Scientist: The target is the ribonuclease VapC from Bacteroidota: MICLDTSVFIDYFRKKNKERTLLFQLADQRKTFLTTSITKFEVLRGATKAQQFFWETIFGRIEVLPFDDESANIAADIFQKLKSQNKLIGIPDLLIASVAIQHQLPLATLNTREFEKVNDLKLYSN

The starting binder is a nanobody, numbered sequentially along its chain: QVQLVESGGGLVQAGGSLRLSCAASGSTSNILIMGWYRQAPGKQRELVAAIGITRGTLYADSVKGRFTLSRDNAKNTVYLQMNSLKPEDTAVYYCNVISFLEYWGQGTQVTVSS

The two are predicted to dock like this:
Amino acid sequence: MICLDTSVFIDYFRKKNKERTLLFQLADQRKTFLTTSITKFEVLRGATKAQQFFWETIFGRIEVLPFDDESANIAADIFQKLKSQNKLIGIPDLLIASVAIQHQLPLATLNTREFEKVNDLKLYSN
Amino acid sequence: QVQLVESGGGLVQAGGSLRLSCAASGSTSNILIMGWYRQAPGKQRELVAAIGITRGTLYADSVKGRFTLSRDNAKNTVYLQMNSLKPEDTAVYYCNVISFLEYWGQGTQVTVSS
């Protein structure tokens, strides 16, 4: 089980050669993957009507993990640790990391520089 | 791989009807979306209608109420019933299938004359 962040979906959507995307490579290798409600929000908030139809069809096919009360506790802990280290990351990435940690899932991302600052987060290496 | 076979285009008078079909074959178990796009000369390709495996049907505003998209899941085939056709509907119509790859048909010409 691999958790996908927003960058993986955006990369897939924007590249003309879908075979070069991380999403395609994971699917071609028959990996099982899911995402977070934060990623779903980030993808949908900027989508046109046709793009929204596409994404919601995809999200009906794969599991979308919620940001819940336990995620919030984990996110707060991550925030305090990164703040004390002067290594704060963007809030959406922080929330995504908290859900992945909560479920003990490796995160696949194209934004490794930001996420590698989160010590408790395992990054998926392809 | 997915192969697409389109049929049903042609010449029709304004107010008339046409029915397009698109059959998908090959590796069809992961198809998520099937639908139709169109492209008029000098314009960008635009969505006409799409049907998703986990959602219903989406129509472009310009065709809503006149066009009906339906799907035969057993045959992996979609049909576009086009009624009350207008000259503005003249375009090449392309079948579009999305799995983890995006597939396009060869296109079929629809010409609506006055």

Where do they meet?

Colleague: On a helical surface of the target that includes Tyr12, Phe24, Phe53, Phe54, Thr57 and Ile58, along with the charged Lys18, Glu19, Lys49, Glu56 and Arg61. All structures and binding outcomes here come from computation, not measurement.

Scientist: The first trial combines Leu32→Ile in the binder's CDR1 with Arg55→Ile in CDR2. Leu32 rests against the target's Arg61, and Arg55 against Phe53, Glu56 and Thr57. What happens?

Colleague: Predicted affinity decreases, and the binder cannot be placed reliably. Branching near the backbone may fit poorly at 32, or the long arginine may be missed, but the pair doesn't separate these possibilities.

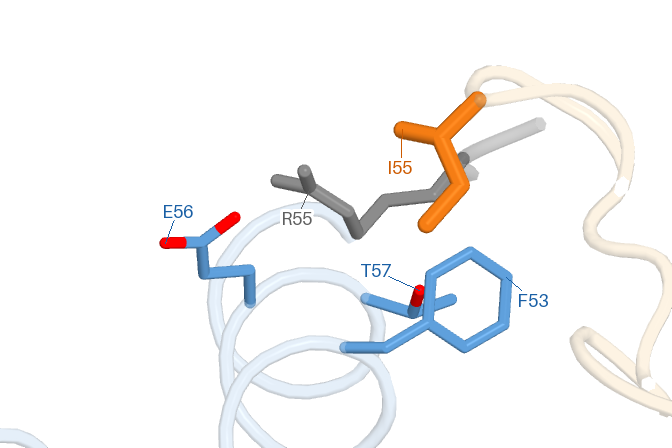
Arg55→Ile near the target's Phe53, Glu56 and Thr57, with the old side chain gray, the new one orange and target residues blue. Only one of the repeated predictions is pictured each time, with dashes for its possible hydrogen bonds; some don't hold up in repeat predictions, and the text doesn't count them.

Scientist: The binder's Ala50, in CDR2, touches the target's Phe53. What does Ala50→Phe do?

Colleague: It brings a predicted loss, with no trustworthy binding arrangement. Alanine already reaches the target's ring, so there is probably little room for another ring there.

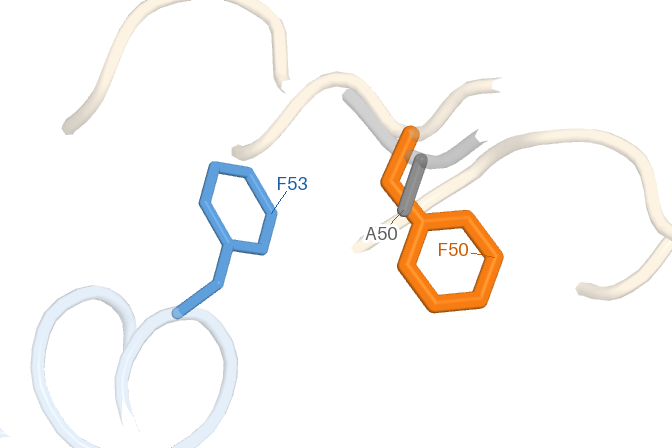
Ala50→Phe beside the target's Phe53.

Scientist: And Leu58→Val in CDR2? That leucine lies across the target's Lys49, Ala50 and Phe53.

Colleague: Predicted affinity falls, and the complex becomes uncertain. Valine is shorter and may not span that stretch of helix. The starting design remains the current lead.

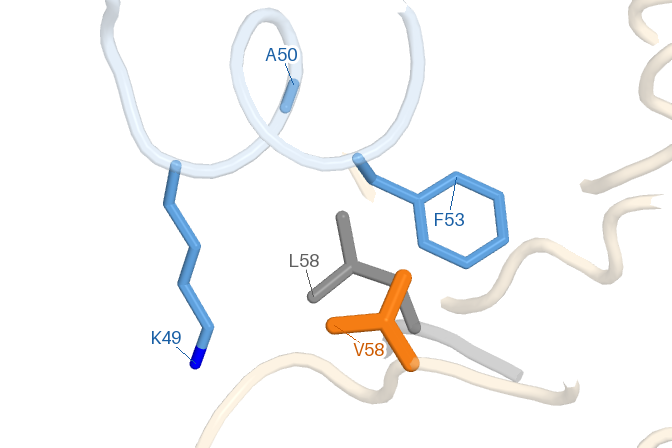
Leu58→Val with the target's Lys49, Ala50 and Phe53.

Scientist: Gly52 in CDR2 only grazes the target's Phe53 and Thr57. How does Gly52→Phe fare?

Colleague: Predicted affinity is about the same, so it isn't kept. The binder sits differently, with the new ring against the target's Ile58 and Arg61. That suggests the bulk is accommodated by repositioning the binder.

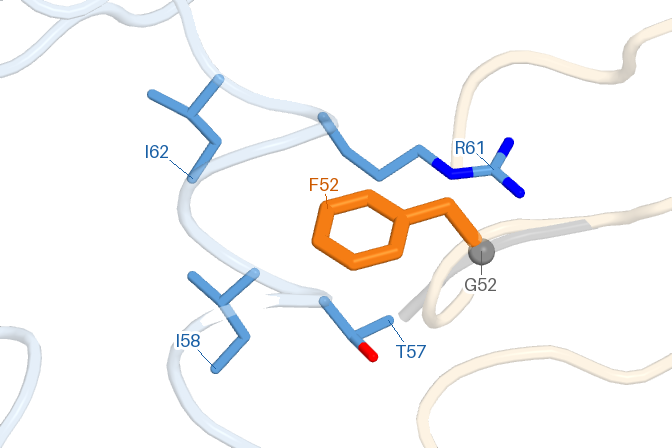
Gly52→Phe, with the old binder laid onto the new pose, near the target's Thr57, Ile58, Arg61 and Ile62.

Scientist: What about Gly52→Ser, at that same lightly contacting glycine?

Colleague: Predicted affinity increases, and this becomes the current lead. Serine nestles against the target's Phe53 and Thr57 and hydrogen-bonds to Thr57. It seems small enough to fill the gap, with a hydroxyl suited to the neighboring threonine.

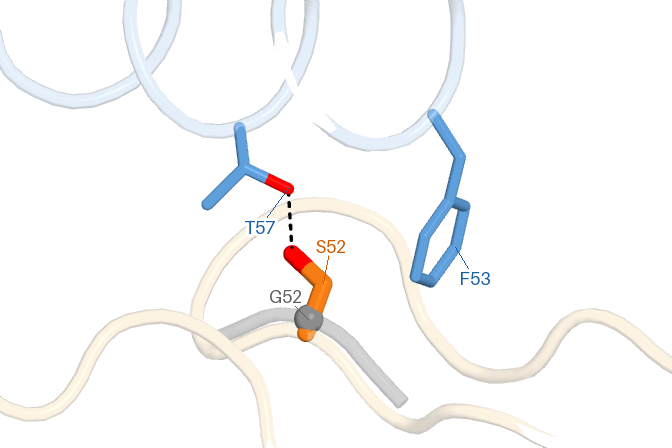
Gly52→Ser beside the target's Phe53 and Thr57.

Scientist: The binder's Gly56, also in CDR2, just brushes the target's Phe53. What comes of Gly56→Asp?

Colleague: No appreciable predicted change, and glycine stays. Aspartate is just as peripheral. The binder's Ser52 and Thr54 lose their hydrogen bonds to the target's Thr57, and Thr54 leaves Gly60, so the contacts don't explain the even result.

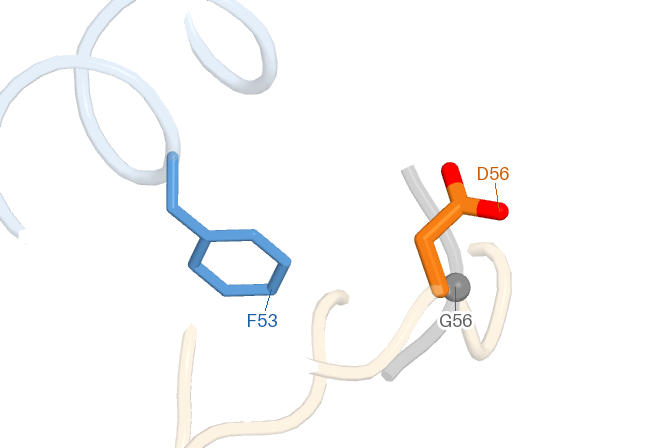
Gly56→Asp near the target's Phe53.

Scientist: Suppose Gly56→Tyr, at that marginal Phe53 contact, comes with Ile98→Thr in CDR3, where isoleucine meets the target's Phe54.

Colleague: The predicted loss is large, and no dependable placement emerges. Tyrosine could crowd the CDR2 turn, while threonine offers less nonpolar surface to Phe54. Either or both may be responsible.

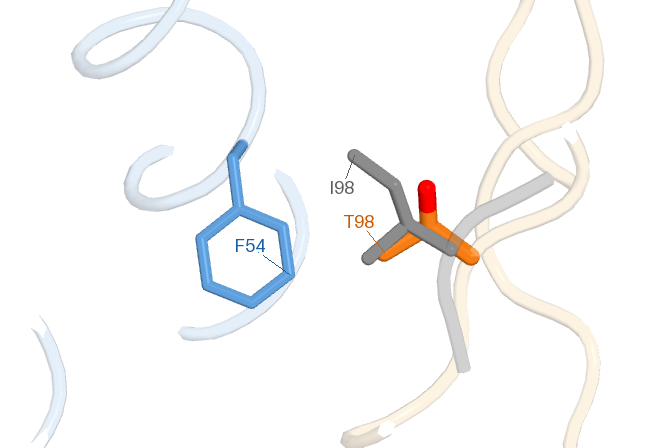
Ile98→Thr beside the target's Phe54.

Scientist: How about Ile98→Phe alone, replacing that same partner of the target's Phe54?

Colleague: Predicted affinity holds roughly level, so the current lead stands. The ring reaches the target's Tyr12 and Ile58 as well as Phe54, but the binder's Phe100 comes away from the target's Phe24. Those changes may offset each other.

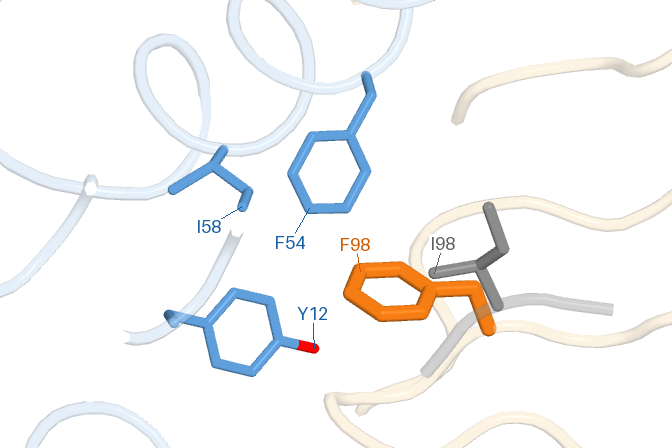
Ile98→Phe among the target's Tyr12, Phe54 and Ile58.

Scientist: Ile33 in CDR1 sits against the target's Phe53, Phe54 and Thr57. What is the effect of Ile33→Tyr?

Colleague: Predicted affinity drops sharply, leaving the binder's placement unresolved. Isoleucine probably fits this largely nonpolar spot closely, with little space for a long ring and its hydroxyl.

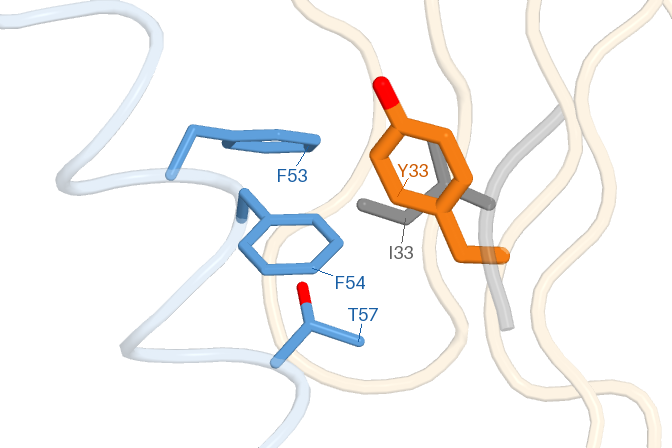
Ile33→Tyr with the target's Phe53, Phe54 and Thr57.

Scientist: Phe100 in CDR3 contacts the target's Phe24 and Ala27, and its backbone hydrogen-bonds to Tyr12. What does Phe100→Leu give?

Colleague: A predicted gain, making it the current lead, with Ser52 carried along. Leucine keeps the backbone bond and the Phe24 contact but no longer reaches Ala27. A smaller nonpolar side chain may settle more easily here, though the contacts alone don't account for the gain.

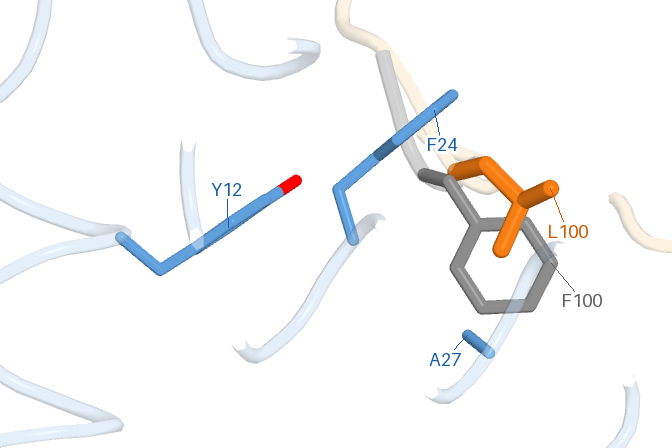
Phe100→Leu near the target's Tyr12, Phe24 and Ala27.

Scientist: Back in CDR1, Leu32 leans on the target's Arg61. How does Leu32→Asp turn out?

Colleague: There is a large predicted loss, and the complex is too uncertain to read contacts from. An acid might seem a natural partner for arginine, but arginine also has a hydrocarbon stem, which leucine may cover better. Aspartate is also costly to strip of water.

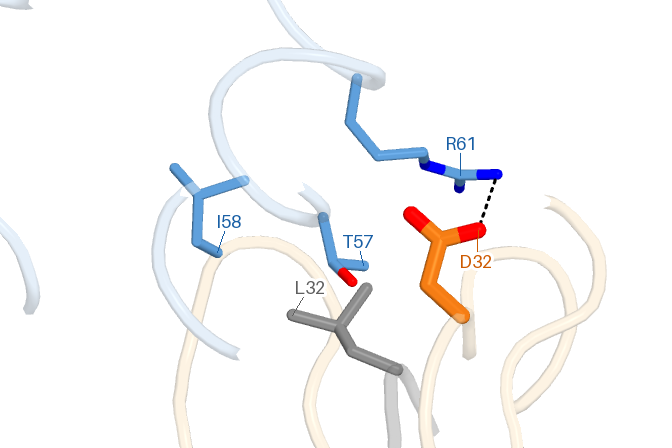
Leu32→Asp near the target's Thr57, Ile58 and Arg61.

Scientist: Take Thr54→Gln in CDR2 with Ile98→Lys in CDR3. Thr54 hydrogen-bonds to the backbone of the target's Thr57 and touches Gly60 and Arg61, while Ile98 meets Phe54. What follows?

Colleague: Predicted affinity decreases. Gln54 lies against Thr57, Gly60 and Arg61 without the hydrogen bond, and Lys98 still touches Phe54. The binder's Leu32 also picks up the target's Ile58, and Leu100 picks up Tyr12 and Leu23. A charge in nonpolar surroundings, or the missing bond, may outweigh those additions.

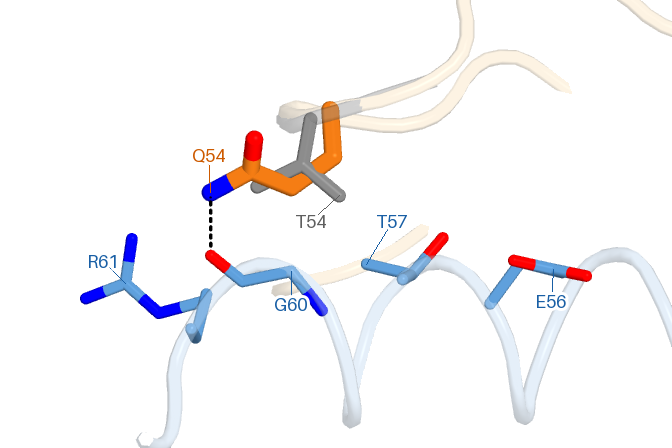
Thr54→Gln with the target's Glu56, Thr57, Gly60 and Arg61.

Scientist: And Thr54→Gln with Gly56→Ser? Again the threonine bonds to the target's Thr57 backbone and touches Gly60 and Arg61, while the glycine skims Phe53.

Colleague: This pair yields a predicted gain and becomes the current lead. Gln54 rests on Thr57 and makes the backbone bond, while Ser56 stays peripheral. The binder's Leu100 gains the target's Tyr12, though Ser52 loses its hydrogen bond and Arg55 leaves Phe53 and Glu56. The loop may settle better overall, but neither substitution can take sole credit. Since glutamine is acceptable here, Lys98 looks the likelier cause of the previous loss.

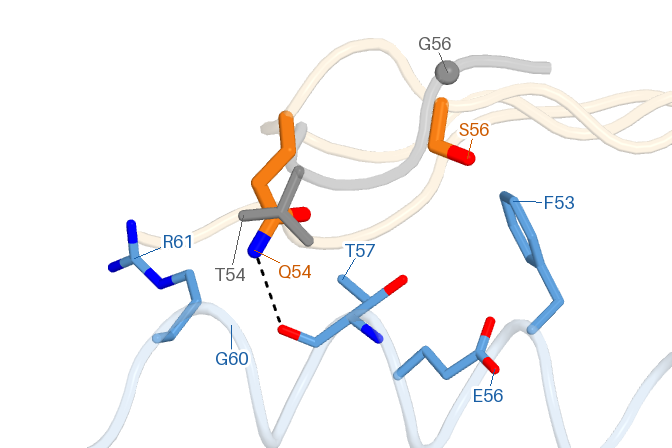
Thr54→Gln and Gly56→Ser near the target's Phe53, Glu56, Thr57, Gly60 and Arg61.

Scientist: What about Ile53→Met in CDR2 with Leu100→Lys in CDR3? Ile53 touches the target's Arg61. Leu100 touches Tyr12 and Phe24, with its backbone bonded to Tyr12.

Colleague: The prediction is for lower affinity. Met53 still meets Arg61. Lys100 keeps the backbone bond and Phe24 and forms a salt bridge with the target's Asp28, but no longer nestles against Tyr12. The bridge may not repay the lost nonpolar contact, although the more flexible methionine could also contribute.

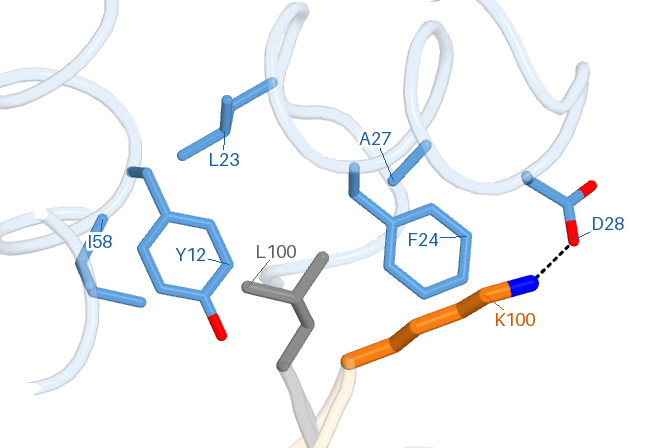
Leu100→Lys with the target's Tyr12, Leu23, Phe24, Ala27, Asp28 and Ile58.

Scientist: Consider Leu32→Asp together with Ile98→Tyr, where the binder's leucine contacts the target's Arg61 and its isoleucine contacts Phe54. How do they do?

Colleague: They produce a predicted loss. Asp32 does form a salt bridge with Arg61, and Tyr98 lies against Tyr12 and Phe54 and hydrogen-bonds to Tyr12, while the binder's Leu100 stops resting on Tyr12. Aspartate is the likelier liability, given its earlier result alone, but tyrosine's share is unknown. New polar bonds need not repay the water they displace.

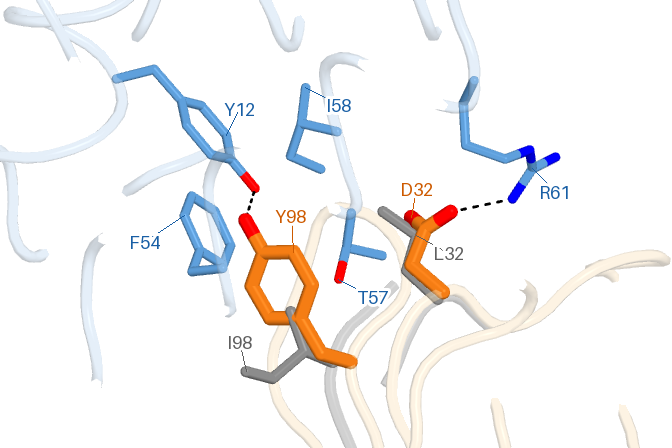
Leu32→Asp and Ile98→Tyr near the target's Tyr12, Phe54, Thr57, Ile58 and Arg61.

Scientist: Leu58 in CDR2 covers the target's Lys49, Ala50 and Phe53, and Ser99 in CDR3 has no consistent partner. What happens with Leu58→Phe and Ser99→Thr?

Colleague: Predicted affinity rises, and both join the current lead. Phe58 covers the same residues, Thr99 still has no lasting contact, and the binder's Leu100 leaves the target's Phe24. A broader side chain may cover the helix better, consistent with the loss for valine, but threonine could also help by shaping CDR3.

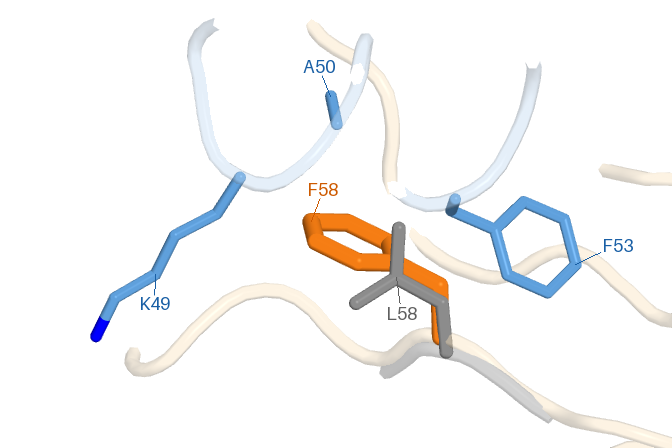
Leu58→Phe against the target's Lys49, Ala50 and Phe53.

Scientist: Which design is best overall?

Colleague: That one, carrying Gly52→Ser, Thr54→Gln, Gly56→Ser, Leu58→Phe, Ser99→Thr and Phe100→Leu. Its predicted affinity is far above the starting design's, and its interface is modelled with confidence. Its sequence is: QVQLVESGGGLVQAGGSLRLSCAASGSTSNILIMGWYRQAPGKQRELVAAISIQRSTFYADSVKGRFTLSRDNAKNTVYLQMNSLKPEDTAVYYCNVITLLEYWGQGTQVTVSS

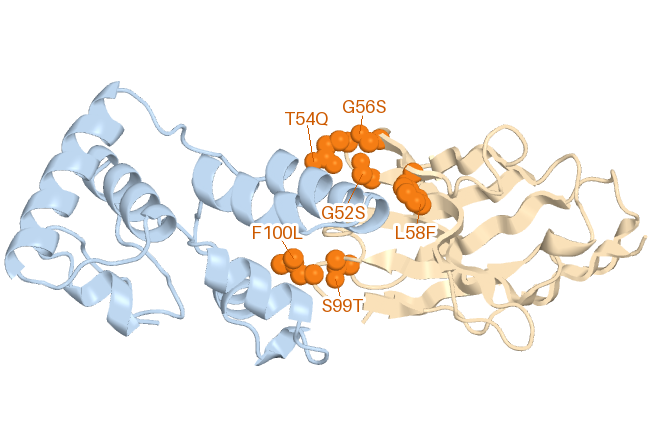
The whole final complex, with the target pale blue, the binder pale orange and side chains that differ from the start as orange spheres.

Scientist: So what does this target want from a binder?

Colleague: The predictions favor closely fitted, mostly nonpolar coverage of the target's Phe53, Phe54 and Thr57. On the binder, that means Ile33, small residues at 50 and 52, and a large hydrophobic side chain at 58, with framework Leu47 touching the target's Ala50. Position 98 suits isoleucine and tolerates phenylalanine. The binder's Gln54 supplies a hydrogen bond to the Thr57 backbone, while Leu32 and Ile53 lie against the target's Arg61. In CDR3, the predictions favor Leu100, resting on the target's Tyr12 and bonded to it through the backbone, and the design retains Leu101 against Lys18, Glu19 and Phe24.

They disfavor tyrosine at binder position 33, phenylalanine at 50, valine at 58 and aspartate at 32. Lysine at 98 or 100 is also suspect, though seen only in pairs. Avoid trading a fitted hydrophobic side chain for a charge simply because a salt bridge is within reach.